# Substitutions in a minibinder against thioredoxin-like protein Clot

The binder covers a patch of helices and loops on thioredoxin-like protein Clot, from Pentapetalae. This surface mixes arginines and aspartates with the rings of prolines, histidines and a tryptophan. All structures and effects described here come from computational prediction, and real binding may differ.

Target sequence: MTLKVFTSTVSNFDSVFEKFRSEIPQHKANLILFLADNDPSTSLSWCPDCVRAEPVIYKKLEASPNEIALLKAYVGDRPTWRNPHHPWRVDPKFKLTGVPTLIRWENDAVKGRLEDHEAHIEKKIEALVADK

Starting binder, 88 residues: QYVDTSGMSPSVRRRFLTVRRMLISIRRYMRNAKAKDEGQDEYFRDLQAHFLNAGRAFDEAKLIMIQEDLEDFIEEFNQYLAEAAAAQ

In silico complex, binder last:
Amino acid sequence: MTLKVFTSTVSNFDSVFEKFRSEIPQHKANLILFLADNDPSTSLSWCPDCVRAEPVIYKKLEASPNEIALLKAYVGDRPTWRNPHHPWRVDPKFKLTGVPTLIRWENDAVKGRLEDHEAHIEKKIEALVADK
Amino acid sequence: QYVDTSGMSPSVRRRFLTVRRMLISIRRYMRNAKAKDEGQDEYFRDLQAHFLNAGRAFDEAKLIMIQEDLEDFIEEFNQYLAEAAAAQ
Repeated sequence: MTLKVFTSTVSNFDSVFEKFRSEIPQHKANLILFLADNDPSTSLSWCPDCVRAEPVIYKKLEASPNEIALLKAYVGDRPTWRNPHHPWRVDPKFKLTGVPTLIRWENDAVKGRLEDHEAHIEKKIEALVADK
Repeated sequence: QYVDTSGMSPSVRRRFLTVRRMLISIRRYMRNAKAKDEGQDEYFRDLQAHFLNAGRAFDEAKLIMIQEDLEDFIEEFNQYLAEAAAAQ
């Protein structure tokens, strides 16, 4: 397995993000995936776009011959995400507008990103990882 | 940006037009409001962008979610206006 996965919620993001950052040199590509939390009643993400995109993202990342890091960052339940002042909406590093959002994180900055309507598209995931 | 509705099923089209009307009414309401919050303005613009993408994809489930988000947004915006007025 060439894929290393970190997982965070809003509350522990700072500590998980620092761990992720410390391991950036060990990986050819470093990605952050912002996701909607699972709905307890269905055990699936409350956001259908996340349900569609996550398995496709894993498929493409796991197929890579390179070492890849993925930080999965859960935005919270739907009421939490709907808050206009959600920490990751206002954070200048991310300025999130939707979920899922897949970010290539290199050189301590956003190198590329796929928004919610495109994060399931295999060719775009491939291009994001291709280090261009 | 334009969304072509000619390929939509009747249920998708009804939902699309309903949400479009809500967006127009809310934008006008916010524009005329006595107080403004940059975060709420950005959030509303995000919902408009999601609406356009959902319309282009004929995605009724997403349109329903956006309508629900707009209904909640109106209530939260009205509460914001009341709080802003009380702080004066």

The binder meets the target through its second and third helices and nearby loops. Each mutant carries one substitution and is compared with the current lead, the best-ranked design up to that point, beginning with the starting sequence.

## D46T

D46T, in helix 2 of the binder, is predicted to bind more weakly than the starting design. The aspartate forms a salt bridge with target R89 and rests against target T97. With threonine, the binder cannot be placed reliably, possibly because the charge that pairs with R89 is gone.

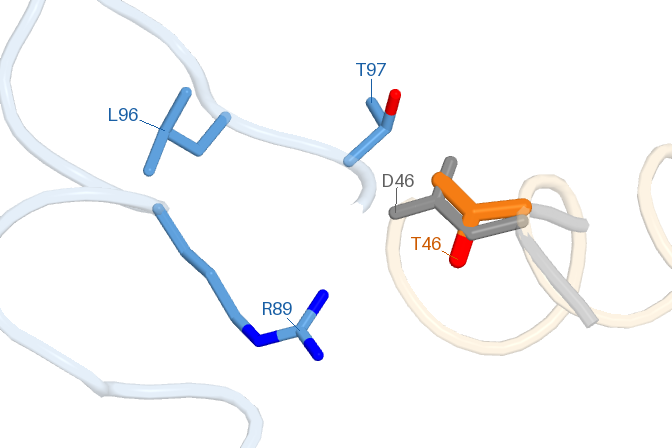
D46T with the old side chain in gray, the new one in orange, and target residues R89, L96 and T97 in blue. In every panel, a dashed line is a polar contact in that particular model; the text goes by what most predictions agree on, which may be fewer bonds.

## D37N

The modelled interaction gets weaker with D37N, in a binder loop. D37 hydrogen-bonds to target H85, while the mutant has no dependable binding arrangement. Asparagine keeps roughly the same shape without the charge, which suggests that a carboxylate is the better partner for this histidine.

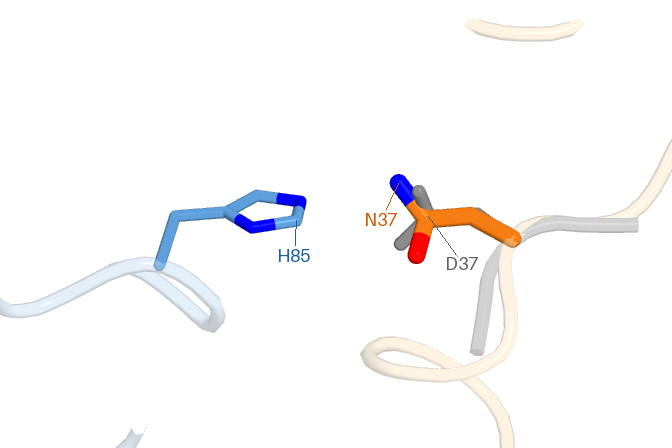
D37N beside target H85, with the mutant laid onto the earlier design's pose.

## M65F

In helix 3, M65F weakens predicted binding. The methionine lies against target W46, P48 and R78, and also has a backbone hydrogen bond with R78. The mutant's placement is uncertain. Phenylalanine is hydrophobic too, but its rigid ring may not follow this surface as a flexible chain can.

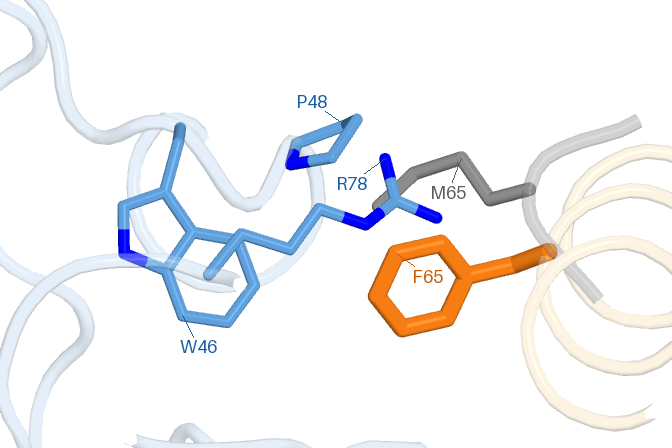
M65F with target W46, P48 and R78.

## M65E

M65E, at the same position, is expected to bind more weakly than the current lead. Glutamate could in principle pair with target R78, but no clear binding geometry emerges. Putting a charge where methionine covers the target's tryptophan and proline rings is probably costly.

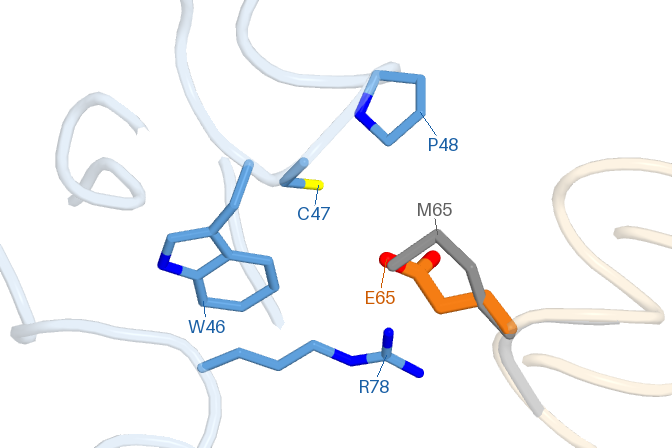
M65E superimposed on the earlier pose, near target W46, C47, P48 and R78.

## D37Q

With D37Q in the binder loop, the computed interaction is weaker. Glutamine can form hydrogen bonds, but the complex is too uncertain to show one replacing the aspartate's bond to target H85. Both amides tried here fall short despite their different lengths, pointing to a role for the negative charge.

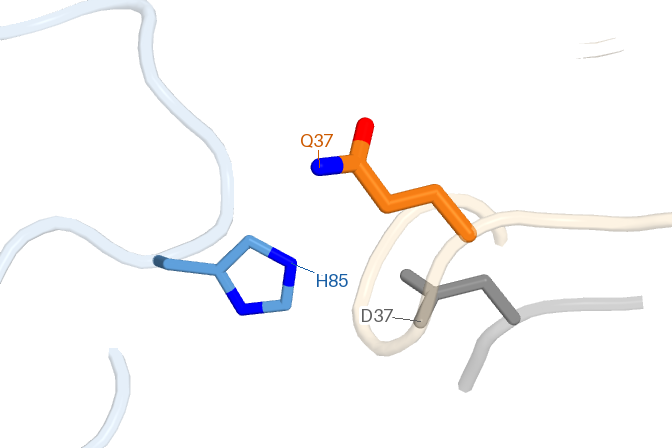
D37Q next to target H85.

## Y43Q

Y43Q, in helix 2, lowers predicted affinity. The tyrosine sits against target R82, P84 and R89, where its flat ring suits both the proline and the long arginine side chains. Glutamine offers less surface for this packing, which may be why the mutant finds no well-defined position.

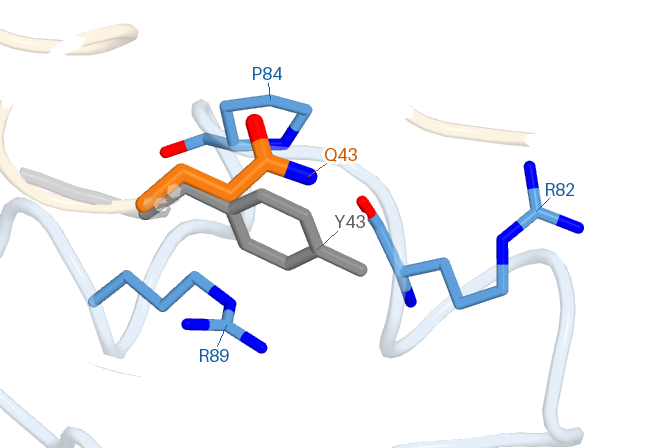
Y43Q overlaid on the earlier pose, with target R82, P84 and R89.

## D46Y

The D46Y mutant is predicted to bind more weakly. Tyrosine removes the charge that pairs with target R89 and adds bulk near target T97, and its own contacts cannot be assigned. Since the much smaller threonine also does worse, lost charge is the simplest shared explanation.

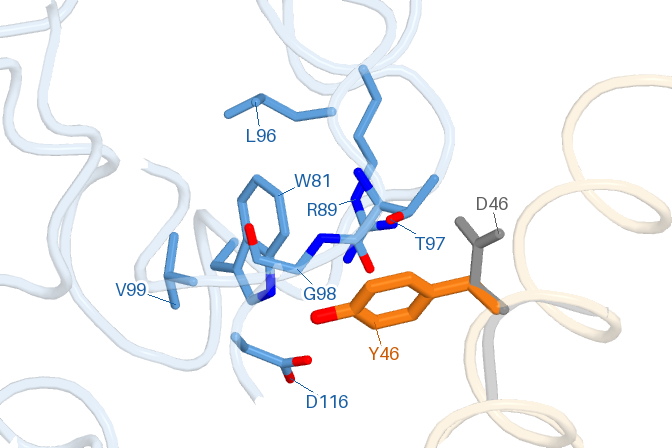
D46Y on the earlier pose, among target residues including W81, R89, T97 and D116.

## K62R

K62R, in helix 3, makes the modelled interaction weaker. The lysine forms salt bridges with target D49 and D116. Arginine keeps the positive charge, yet leaves the binder without a reliable placement. Its broad guanidinium group may fit these aspartates less well than lysine's compact amine.

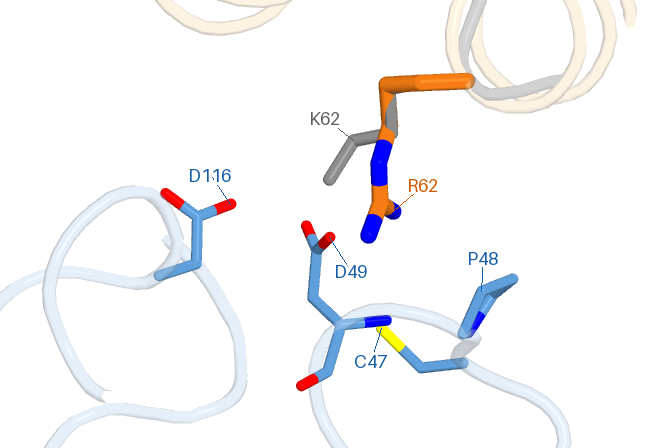
K62R laid onto the earlier pose, with target C47, P48, D49 and D116.

## E68W

Predicted binding weakens with E68W, further along helix 3. The glutamate makes a salt bridge with target R78. Tryptophan can stack against arginine, but no trustworthy arrangement supports that here, so charge pairing seems preferable. The starting design is still the current lead.

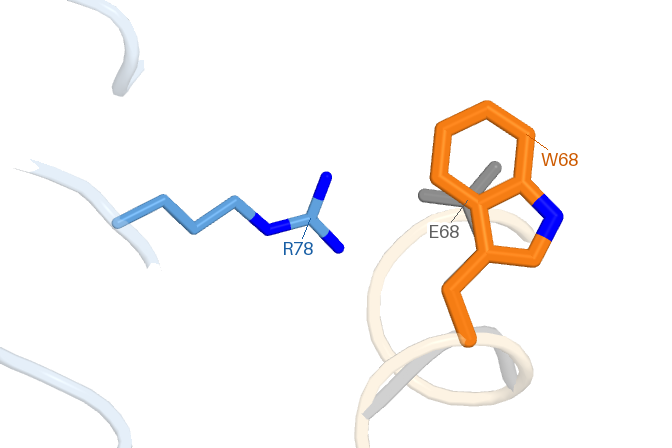
E68W and target R78, shown on the earlier design's pose.

## Q40F

Q40F, in helix 2, is predicted to bind much more tightly and becomes the current lead. Glutamine and phenylalanine both lie against target P84, so the partner stays the same. Aromatic rings pack well against proline, and this better nonpolar match plausibly explains the gain. Elsewhere, binder D69 loses its packing contact with target R82. F40 is carried forward.

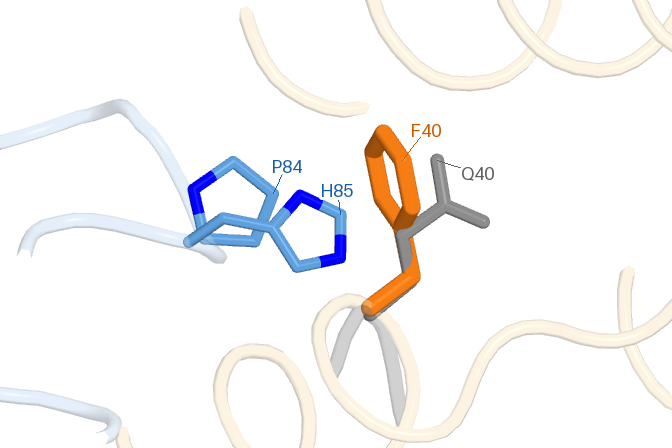
Q40F beside target P84 and H85.

## D69Q

Against the new lead, D69Q makes the modelled interaction far weaker. In that lead, this helix 3 aspartate forms salt bridges with target R78 and R82. Neutral glutamine cannot balance those neighbouring positive charges, a likely reason why the mutant has no convincing position on the target.

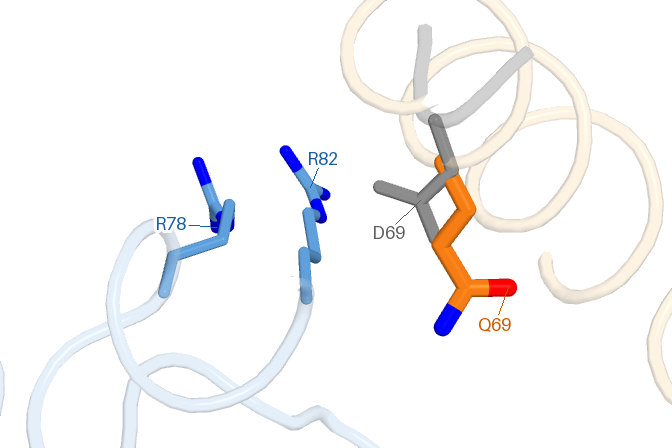
D69Q with target R78 and R82.

## K62R, again

K62R, now made in the lead carrying F40, is expected to bind much more weakly. The lysine still bridges target D49 and D116, and arginine again leaves the complex poorly defined. Its loss in both backgrounds suggests that the shape of this side chain matters as well as its charge.

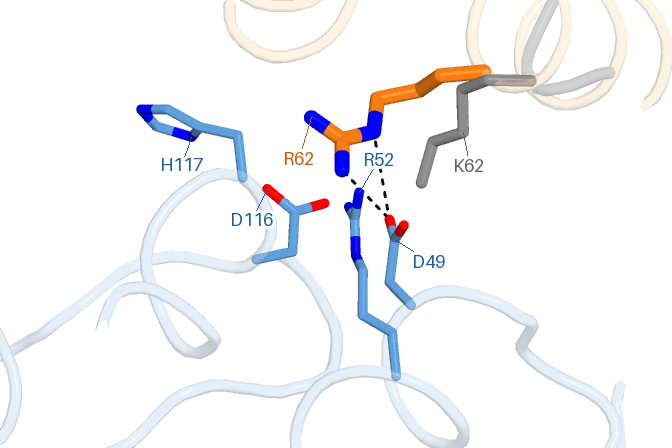
K62R among target D49, R52, D116 and H117.

## D46N

Computed binding is far weaker with D46N. Asparagine is close in size to aspartate but cannot form its salt bridge with target R89, and the mutant's contacts are unresolved. Threonine, tyrosine and asparagine differ in shape and all lack the charge, which strengthens the case for an acid here.

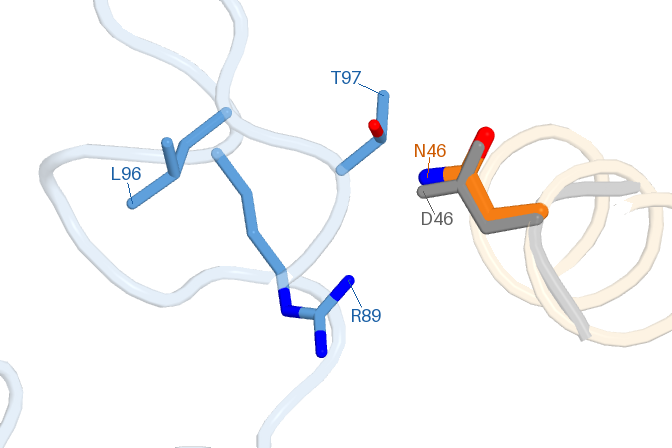
D46N with target R89, L96 and T97.

## E42N

The modelled interaction gets much stronger with E42N, in helix 2, and this mutant becomes the current lead. The glutamate forms a salt bridge with target K95, whereas asparagine makes no consistent contact with the target. The contacts do not explain the gain, though exposed salt bridges often contribute little because water competes for both partners. N42 is kept along with F40.

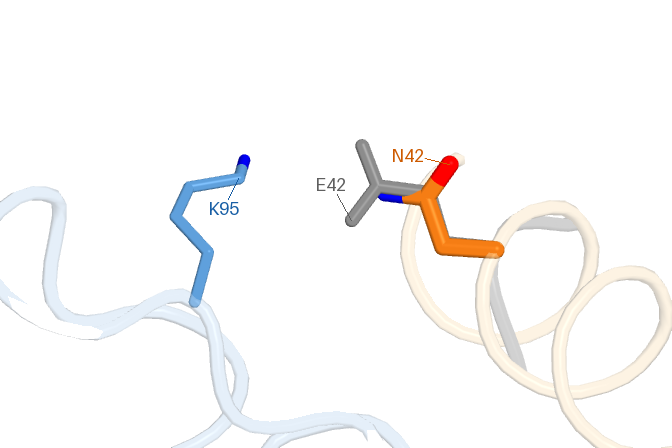
E42N near target K95.

## E76R

E76R, a charge reversal in helix 3, is predicted to bind more tightly. E76 pairs with target R82 in the starting design but has no persistent target contact in the current lead. The arginine hydrogen-bonds to the backbone of target P79 and lies along R82. Its reach and hydrogen-bond donors appear to outweigh any repulsion between the arginines. R76 joins F40 and N42 in the lead.

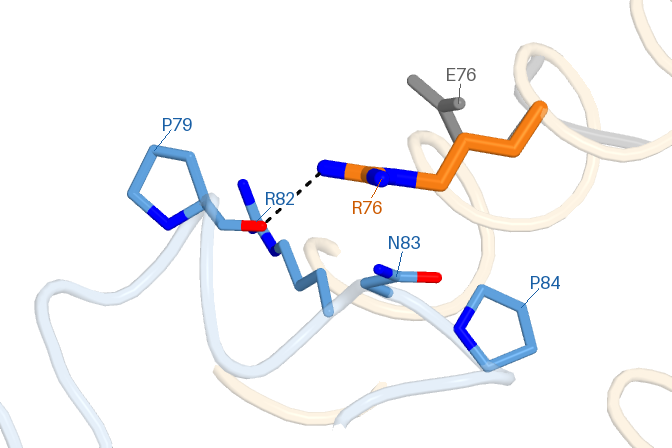
E76R with target P79, R82, N83 and P84.

## H50W

With H50W, in helix 2, the modelled interaction gets weaker. The histidine hydrogen-bonds to the backbone of target T97 and to target D116, while tryptophan only grazes target D49 and D116. Binder K62 also loses its salt bridge with D116, so the larger ring may disturb the local polar network. Binder D59 no longer sits close to the like-charged D49, but any relief from that seems too small to compensate.

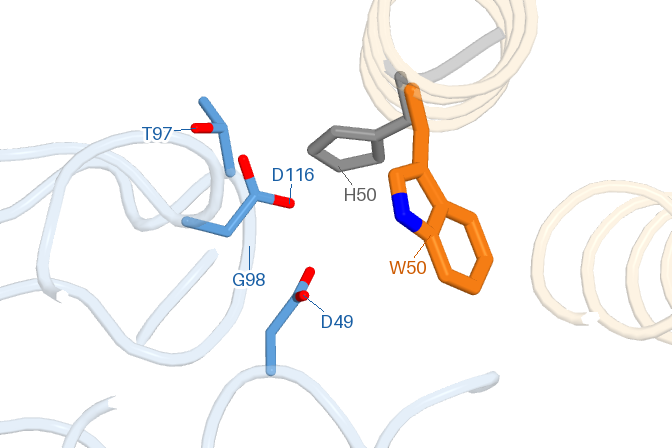
H50W among target D49, T97, G98 and D116.

## Y43R

Y43R sharply weakens predicted binding. It replaces the ring lying against target R82, P84 and R89 with a positive side chain, and the binder can no longer be positioned with any certainty. Repulsion from the target's arginines may contribute, but neutral glutamine also does worse than tyrosine, so lost aromatic packing is the likelier common cause.

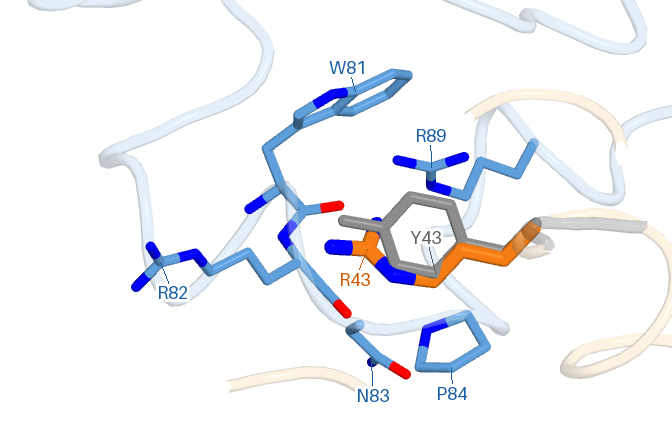
Y43R overlaid on the earlier pose, with target W81, R82, N83, P84 and R89.

## The resulting design

The best design overall carries Q40F, E42N and E76R. It is predicted to bind much more tightly than the starting design, and its interface is modelled with confidence.

Final sequence: QYVDTSGMSPSVRRRFLTVRRMLISIRRYMRNAKAKDEGFDNYFRDLQAHFLNAGRAFDEAKLIMIQEDLEDFIERFNQYLAEAAAAQ

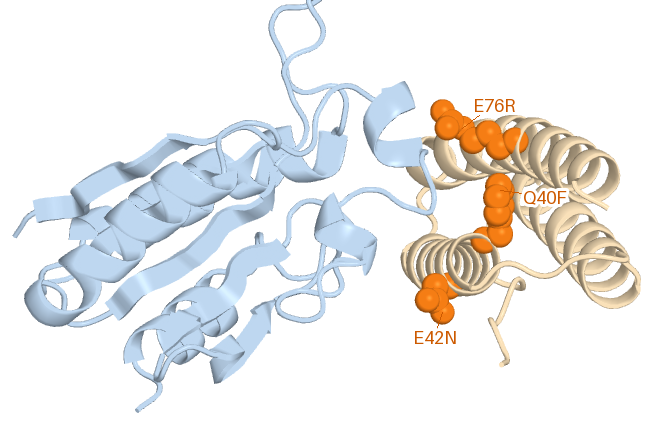
The whole final complex, with the target in pale blue, the binder in pale orange and the side chains changed by Q40F, E42N and E76R as orange spheres.

## What this target wants from a binder

The predictions favor aromatic rings around target P84, supplied by binder F40 and Y43, and a flexible hydrophobic side chain, M65, against target W46 and P48. They also favor acids facing the target's arginines: binder D46 at R89, E68 at R78, and D69 at R78 and R82. At binder position 76, however, an arginine reaching the backbone of target P79 ranks above glutamate.

Among the other polar positions, the predictions prefer binder D37 beside target H85, K62 between target D49 and D116, and H50 at target T97 and D116. At binder position 42, asparagine ranks above a glutamate paired with target K95, so a salt bridge alone does not show that a residue is worth keeping.

The changes to avoid, on these predictions, are neutralizing binder positions 37, 46 or 69, removing the ring at 43, placing tryptophan at 50 or 68, and putting glutamate at 65. Even K62R and M65F, which preserve charge and hydrophobic character respectively, weaken the modelled interaction, so those sites appear to need a particular shape as well as suitable chemistry.